Researcher: A tyrosine sits among lysines and glutamates on a helix of our target, the ribonuclease P protein component from the Terrabacteria group.

The target sequence is: MKKQYRVKKSEEIEKIIKEKNYKSNPYLTLYKRNNTETGHFRYAISVGKKIGNAVERNRIKRLITAVIDNLSIDLDSSTDVFIIARVQIKELSYDELKKQLEYLFRKQKLIKGEKNG

The starting antibody Fv, numbered sequentially along each chain, is: VH: QVQLEQSGAEVKKPGSSVKVSCKASGPTLRNHLVSWVRQAPGQGLEWMGRINPLSGDTNYAQKFQGRVTFTADKSTATSYMELRSLKSEDTAVYYCARPGPGPEKFGMDVWGLGTTVTVSS VL: DIVMTQSPLSLPVIPGEPASISCRSSQSPPDPNIESSLDWYLQKPGQSPQLLIYLDFFRASGVPDRFSGSGSGTDFTLTISRVEAEDVGVYYCLQSHGDSPATFGGGTKLEIK

Predicted complex (target, then binder):
Amino acid sequence: MKKQYRVKKSEEIEKIIKEKNYKSNPYLTLYKRNNTETGHFRYAISVGKKIGNAVERNRIKRLITAVIDNLSIDLDSSTDVFIIARVQIKELSYDELKKQLEYLFRKQKLIKGEKNG
Amino acid sequence: QVQLEQSGAEVKKPGSSVKVSCKASGPTLRNHLVSWVRQAPGQGLEWMGRINPLSGDTNYAQKFQGRVTFTADKSTATSYMELRSLKSEDTAVYYCARPGPGPEKFGMDVWGLGTTVTVSS
Amino acid sequence: DIVMTQSPLSLPVIPGEPASISCRSSQSPPDPNIESSLDWYLQKPGQSPQLLIYLDFFRASGVPDRFSGSGSGTDFTLTISRVEAEDVGVYYCLQSHGDSPATFGGGTKLEIK
């Protein structure tokens, strides 16, 4: 994933969290914040220590990154997103995680062209 | 092709218990949830609960809490539903259901044919 | 407890025409930030139920694209763009929310006129 698509600064991540615009299921929490300044979708990922050891956390982070990379062309270009892994995410394969992320993106209205119909 | 084979029909007296089995065959699951659903004659579907056969964790519908127990035997790929203190209202077809492979695991894609339990005096 | 109400209870249709089935929950989820998911099932006469739609929107493998799911919050709809004779049966929604027990709707019987 290109560096410019990552939200890396703590203060920017804090802005996303402080919007309190999020949806959660057993696998993920997805925060969003409108941002028209970058001209493209941006994201950050958190995989906390309760998820597992460093190897497992890196595997999950790479899995989420691969799914987002696969979906990125379809995502709203005016949005910053913060994705928090929850412990049950360890049960998911790539295809299963992709459906869960697509589901949450749709619930948060982040898919381009998906409106009232 | 995952298939679910359920145990045969049972006739029970009020106050007794019944234990229905559900054996999975084919390309198999590790931590896929097994759900139990019943359907009384002429009625709709009623969700009873689910079990994670790997962890043993269960989630029961409130109506059945205290009367139902789900168990699983990983070595035989068999799940069990035991319903105790049977009443005539428990006369129903009892289904087991589980996810399909991949993303369809978020729904109940594979169903058994059902086990008819009749509770009568 | 969340009660799922389906409407209509009976839905006679002419083959080739569209059909819609509604599911509504009795109350908002206890935690509005925890997502509820909705499945749709079809039980054809004499058969076990079969999965049509999962996670509100996604068709199960082998389900024709004339079936679609939509909705959010407390209101959900299954749409059949062009009903075929093989679509007869009883349609059920199933709602899940966090640790709460899942609940089926009461069913909608689809019939050919």
């Amino acid at each position: 994933m290109k560096k410019q698509y990552r939200v890396k600064k703590s203060e920017e991540i804090e802005k996303i969290i402080k919007e309190k615009n999020y949806k959660s299921n057993p696998y993920l929490t997805l925060y969003k914040r409108n941002n028209t300044e970058t001209g493209h979708f941006r994201y950050a990922i958190s995989v906390g220590k309760k998820i597992g050891n460093a190897v497992e956390r890196n595997r999950i982070k790479r899995l989420i990154t691969a799914v987002i990379d696969n979906l990125s062309i379809d995502l709203d270009s005016s949005t910053d997103v913060f994705i928090i892994a929850r412990v049950q995410i360890k049960e998911l394969s790539y295809d299963e995680l992709k459906k869960q992320l697509e589901y949450l993106f749709r619930k948060q209205k982040l898919i381009k062209g998906e409106k009232n119909g | 092709q995952v298939q679910l084979e359920q145990s045969g029909a049972e006739v029970k007296k009020p106050g007794s218990s019944v234990k229905v089995s559900c054996k999975a065959s084919g390309p198999t699951l590790r931590n896929h949830l097994v759900s139990w659903v019943r359907q009384a004659p002429g009625q709709g579907l009623e969700w009873m609960g689910r079990i994670n056969p790997l962890s043993g964790d269960t989630n029961y519908a409130q109506k059945f809490q205290g009367r139902v127990t789900f168990t699983a035997d990983k070595s035989t790929a068999t799940s069990y539903m035991e319903l105790r203190s049977l009443k005539s209202e428990d006369t129903a077809v009892y289904y087991c259901a589980r996810p399909g492979p991949g993303p369809e695991k978020f729904g109940m894609d594979v169903w058994g044919l059902g086990t008819t339990v009749t509770v009568s005096s | 407890d969340i009660v799922m109400t389906q409407s209509p209870l009976s839905l006679p249709v002419i083959p080739g025409e569209p059909a819609s089935i509604s599911c509504r929950s009795s109350q908002s989820p206890p935690d509005p930030n925890i997502e509820s998911s909705l499945d749709w099932y079809l039980q054809k006469p004499g058969q076990s139920p079969q999965l049509l739609i999962y996670l509100d929107f996604f068709r199960a493998s082998g389900v024709p694209d004339r079936f679609s799911g939509s909705g959010s919050g407390t209101d959900f709809t299954l749409t059949i763009s062009r009903v075929e004779a093989e679509d007869v049966g009883v349609y059920y929604c199933l709602q899940s929310h966090g640790d709460s027990p899942a609940t089926f709707g009461g069913g909608t019987k689809l019939e050919i006129k």

How does the antibody meet that tyrosine?

Modeller: Light-chain CDR-L1 and CDR-L2 gather around it, at target Y103, while heavy-chain CDR-H3 lies around target E96. Every structure and every effect on binding here is predicted by computation, not measured.

Researcher: What does heavy-chain G102W do in the first round?

Modeller: It ranks worse. The CDR-H3 glycine grazes target E96, whereas tryptophan finds no lasting partner. The loop may need glycine's flexibility.

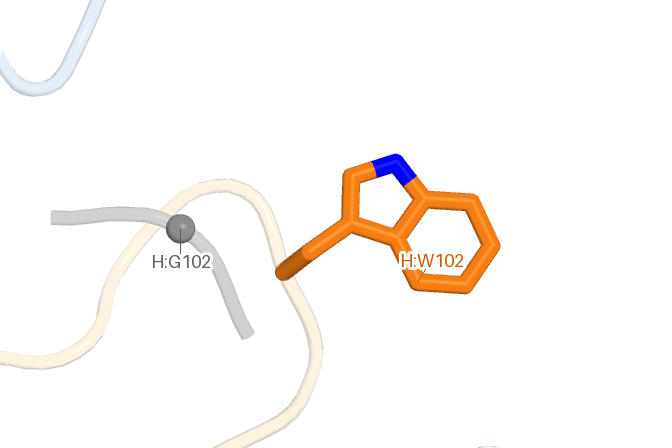
Heavy-chain G102W, old side chain gray and new orange, with no target residue (blue in other close-ups) near enough to draw. Here and below, any dashes link polar atoms that lie close in one sampled model; the description keeps to bonds found in a majority of the models.

Researcher: And heavy-chain E104P?

Modeller: It is predicted to impair binding. Glutamate makes no stable target contact, and proline only brushes E96. Heavy-chain K105 switches its salt bridge from target E96 to E91, and light-chain F58 leaves target Y103. The starting sequence remains the working design.

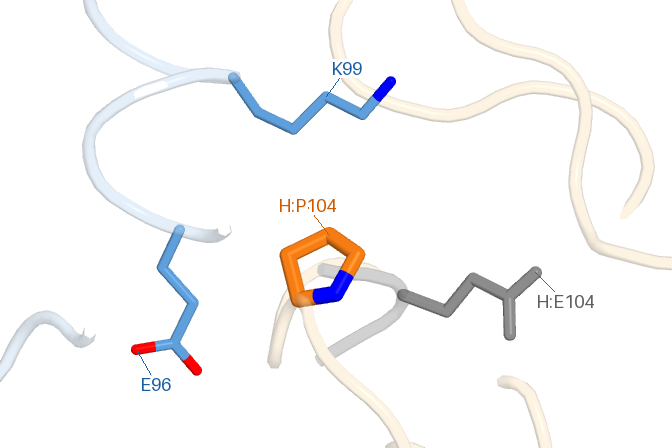
Heavy-chain E104P beside target E96 and K99.

Researcher: What about light-chain I34L with S36V?

Modeller: The pair ranks better and enters the working design. In CDR-L1, isoleucine skims target S24, while leucine rests against N25. Valine keeps serine's backbone hydrogen bond to target Y103, though light-chain P32 loses its bond to target K23. Closer packing may help, but neither mutation is tested alone.

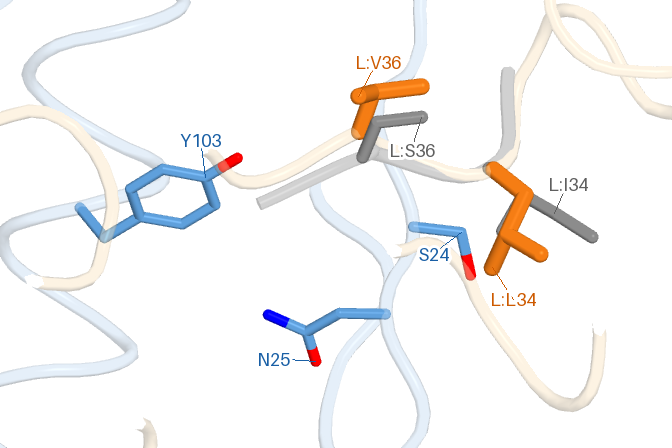
Light-chain I34L and S36V with target S24, N25 and Y103.

Researcher: Light-chain L55V with F58I?

Modeller: Binding is far less likely, by the model. In CDR-L2, leucine lies against target Y103, and phenylalanine against K99, E102 and Y103. The variant has no reliable pose; perhaps smaller, beta-branched side chains cannot cover this helix face.

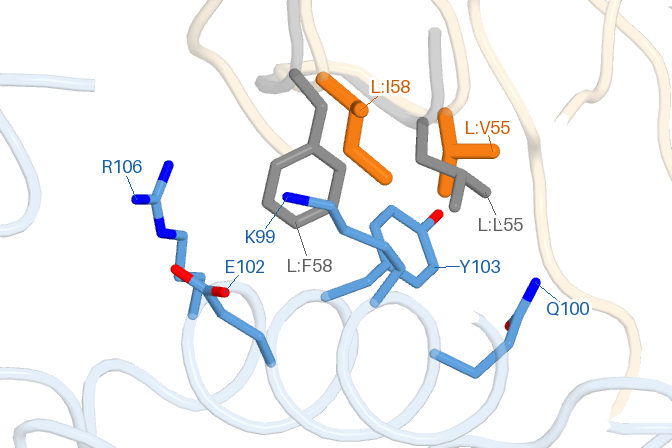
Light-chain L55V and F58I, overlaid on the earlier pose, near target K99, E102 and Y103.

Researcher: How does heavy-chain K105W fare?

Modeller: It ranks worse. Tryptophan still touches target E96 but cannot form lysine's salt bridge. Heavy-chain R30 takes over that bridge, while heavy-chain P103 loses target K99. The bulky ring may unsettle the loop.

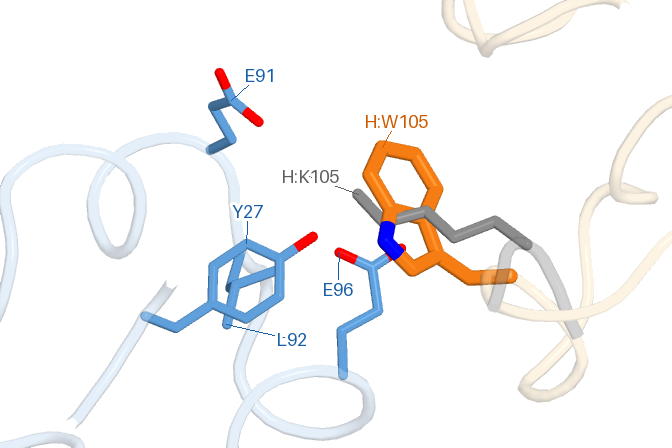
Heavy-chain K105W among target Y27, E91, L92 and E96.

Researcher: And light-chain L55T?

Modeller: It is predicted to be very harmful. Leucine's contact with target Y103 gives way to an uncertain pose. Threonine is shorter and more polar, probably a poor partner for the aromatic ring.

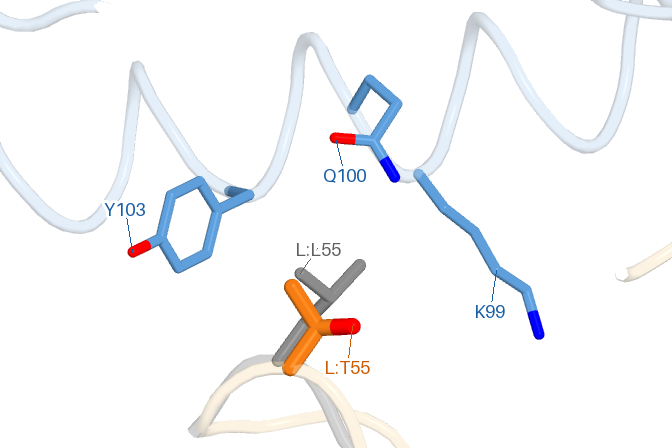
Light-chain L55T with target K99, Q100 and Y103.

Researcher: What about light-chain L55P?

Modeller: That ranks far worse, and the antibody cannot be placed with confidence. Proline lacks leucine's reach toward target Y103 and may also distort the backbone.

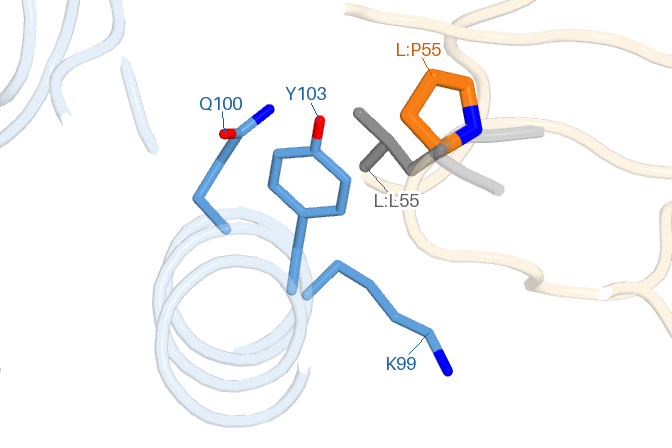
Light-chain L55P, overlaid on the earlier pose, near target K99, Q100 and Y103.

Researcher: Heavy-chain K105I with light-chain L34S?

Modeller: Together they are predicted to impair binding greatly. Isoleucine touches target E96 without the salt bridge, and heavy-chain P103 loses target K99. Serine gives up leucine's packing on target N25 and merely grazes S24. Either mutation could be responsible.

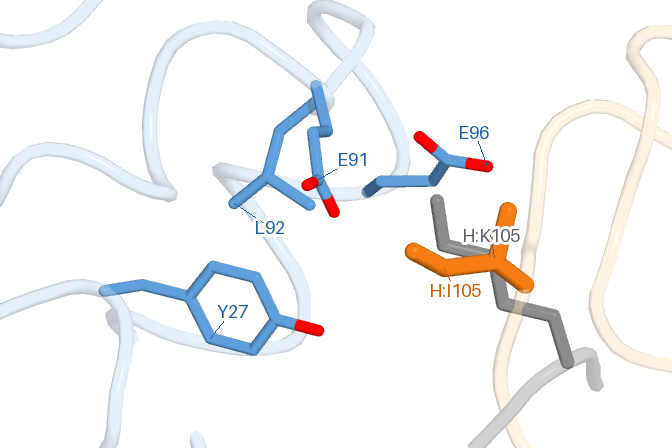
Heavy-chain K105I among target Y27, E91, L92 and E96.

Researcher: What does light-chain S96R do?

Modeller: It is predicted to be helpful and joins the working design. Neither side chain at this CDR-L3 position holds a target contact. Light-chain L34 gains packing against target S24, but the contacts offer no clear explanation.

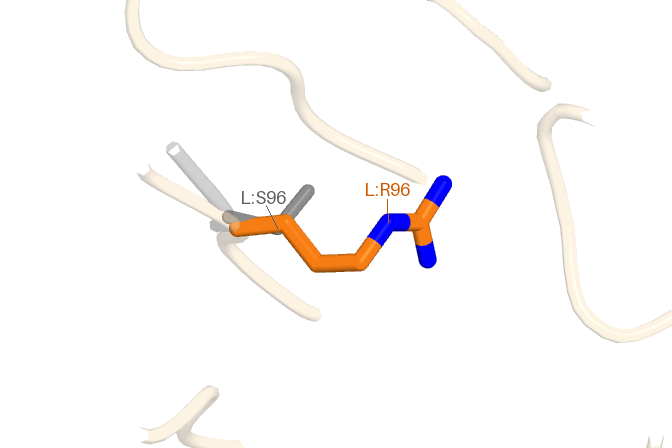
Light-chain S96R, with no target residue near enough to draw.

Researcher: And light-chain E35Q?

Modeller: It is predicted to be harmless, ranking about level, and is not adopted. Glutamine keeps the packing on target K23 and Y103 and the backbone hydrogen bond with S24. It loses the K23 salt bridge and the K107 contact, so the charge seems dispensable.

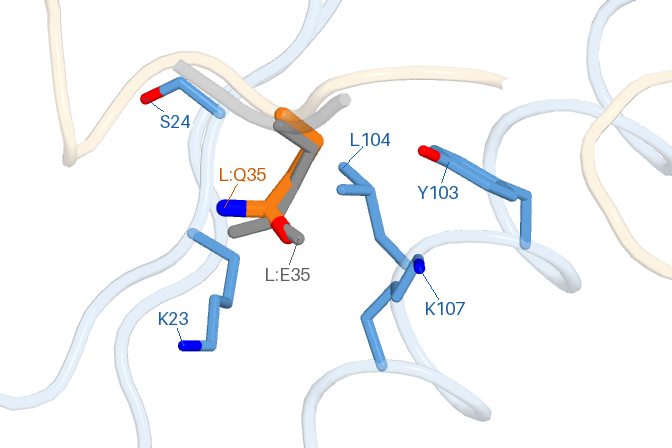
Light-chain E35Q with target K23, S24, Y103 and K107.

Researcher: What if a round combines heavy-chain K105L with light-chain E35Q?

Modeller: That ranks better, and both are carried forward. Glutamine behaves as before. Leucine loses the salt bridge but packs against target Y27, L92 and E96, which heavy-chain F106 relinquishes. Heavy-chain R30 now bridges to target E96, touches S93 and hydrogen-bonds to the E91 backbone. Since E35Q alone is neutral, leucine probably drives the gain, fitting a hydrophobic patch while arginine handles the charge.

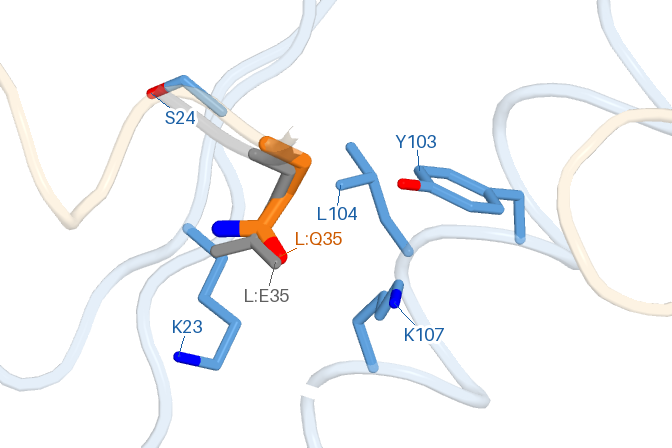
Light-chain E35Q in the paired variant, with target K23, S24, Y103 and K107.

Researcher: Heavy-chain R30M with light-chain L34N?

Modeller: The model makes this variant far less likely to bind and gives it no dependable pose. Methionine cannot reproduce arginine's salt bridge with target E96, and polar asparagine replaces the leucine lying against target S24 and N25. Their effects cannot be separated.

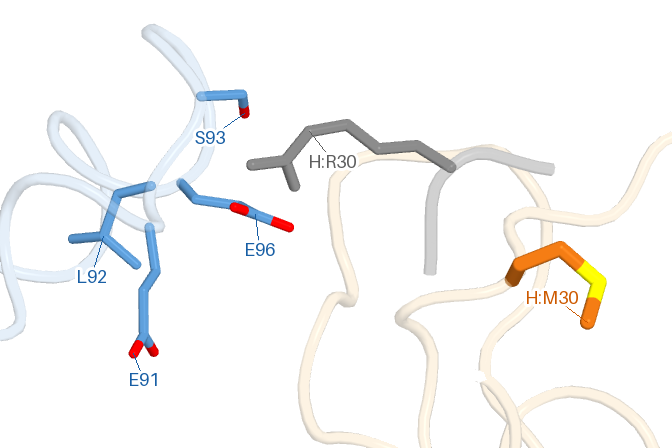
Heavy-chain R30M, overlaid on the earlier pose, near target E91, S93 and E96.

Researcher: How about light-chain V36I with S37R?

Modeller: They rank far worse. The backbone bond to target Y103 survives, and arginine adds target P26 to serine's contact with Y103. However, heavy-chain P103 and L105 lose target E96, and light-chain Y54 loses target K99. Extra bulk here may shift the rest of the interface.

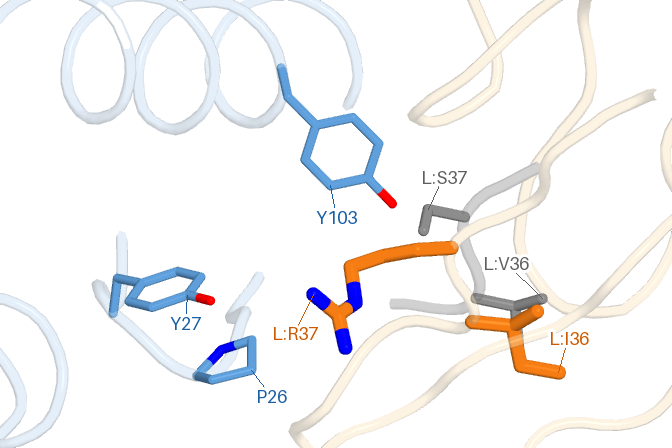
Light-chain V36I and S37R with target P26, Y27 and Y103.

Researcher: Light-chain Y54R with L55F?

Modeller: Predicted binding is severely impaired. The framework tyrosine rests on target K99, and leucine on Q100 and Y103, but the variant has no trustworthy pose. Arginine might repel K99, or phenylalanine might crowd Y103.

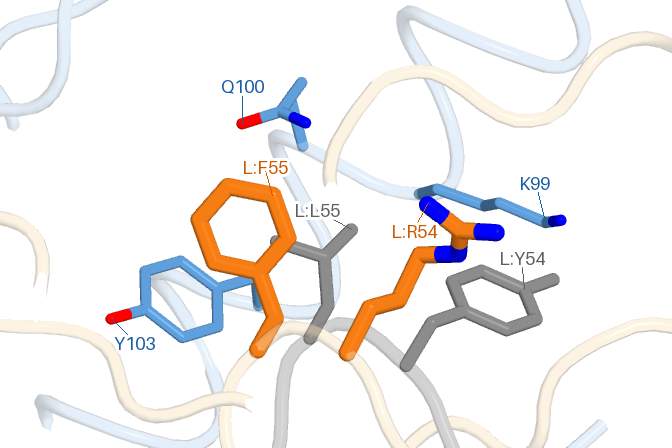
Light-chain Y54R and L55F with target K99, Q100 and Y103.

Researcher: And restoring starting residues with light-chain Q35E and V36S?

Modeller: That ranks far worse. Both backbone bonds persist, glutamate regains target K107, and heavy-chain L105 gains target Q100, while light-chain Y54 loses target K99. These shifts hardly explain so large a drop. The earlier neutral exchange at light-chain 35 points tentatively to the loss of valine.

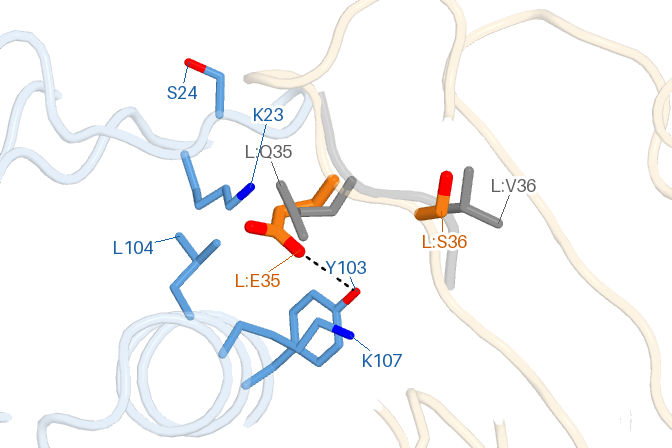
Light-chain Q35E and V36S with target K23, S24, Y103 and K107.

Researcher: Heavy-chain P103S with light-chain L55D?

Modeller: The pair is predicted to be very harmful. Proline lies against target D95, E96 and K99, whereas serine holds none of them. Aspartate scarcely reaches leucine's partners, target Q100 and Y103. Light-chain P32 and Q35 gain contacts, but light-chain L34 and heavy-chain R30 lose packing. Removing nonpolar surface from both loops plausibly accounts for it.

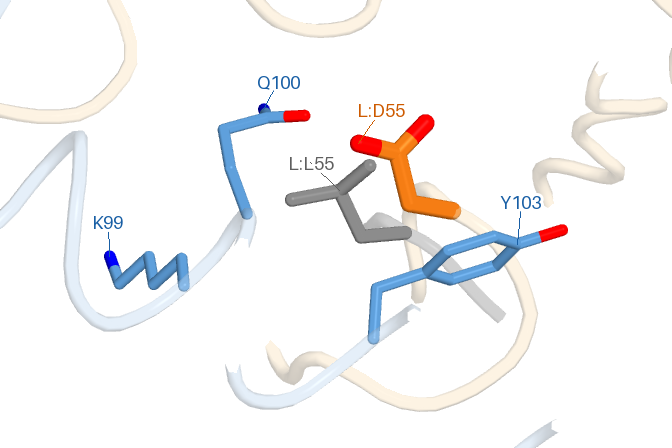
Light-chain L55D with target K99, Q100 and Y103.

Researcher: Which design ranks best overall?

Modeller: The one carrying heavy-chain K105L and light-chain I34L, E35Q, S36V and S96R. It ranks far better than the start, with a confidently predicted interface.

Its sequence is: VH: QVQLEQSGAEVKKPGSSVKVSCKASGPTLRNHLVSWVRQAPGQGLEWMGRINPLSGDTNYAQKFQGRVTFTADKSTATSYMELRSLKSEDTAVYYCARPGPGPELFGMDVWGLGTTVTVSS VL: DIVMTQSPLSLPVIPGEPASISCRSSQSPPDPNLQVSLDWYLQKPGQSPQLLIYLDFFRASGVPDRFSGSGSGTDFTLTISRVEAEDVGVYYCLQRHGDSPATFGGGTKLEIK

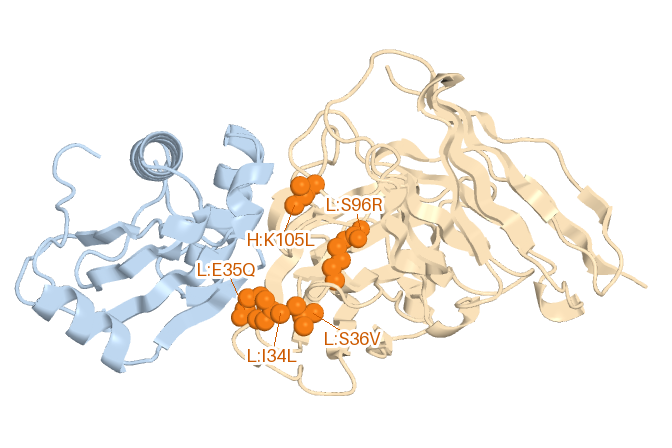
The final complex, target pale blue and binder pale orange, with mutated side chains as orange spheres.

Researcher: So what does this target want from a binder?

Modeller: The predictions favor surrounding target Y103 with light-chain L55, the aromatic F57 and F58, and the acidic D56, which pairs with target K107. In CDR-L1, they favor light-chain L34 and V36 together, with glutamine or glutamate at 35 bonding to the target S24 backbone. Light-chain R96 is preferred without any steady contact.

Around target E96, they favor heavy-chain P103 against the helix, L105 reaching target Y27 and L92, and R30 supplying positive charge. They disfavor tryptophan at heavy-chain 102 or 105, proline at heavy-chain 104, and enlarging light-chain 36 and 37 together. Most consistently, they favor keeping light-chain L55: every variant replacing it, alone or in a pair, ranks far worse.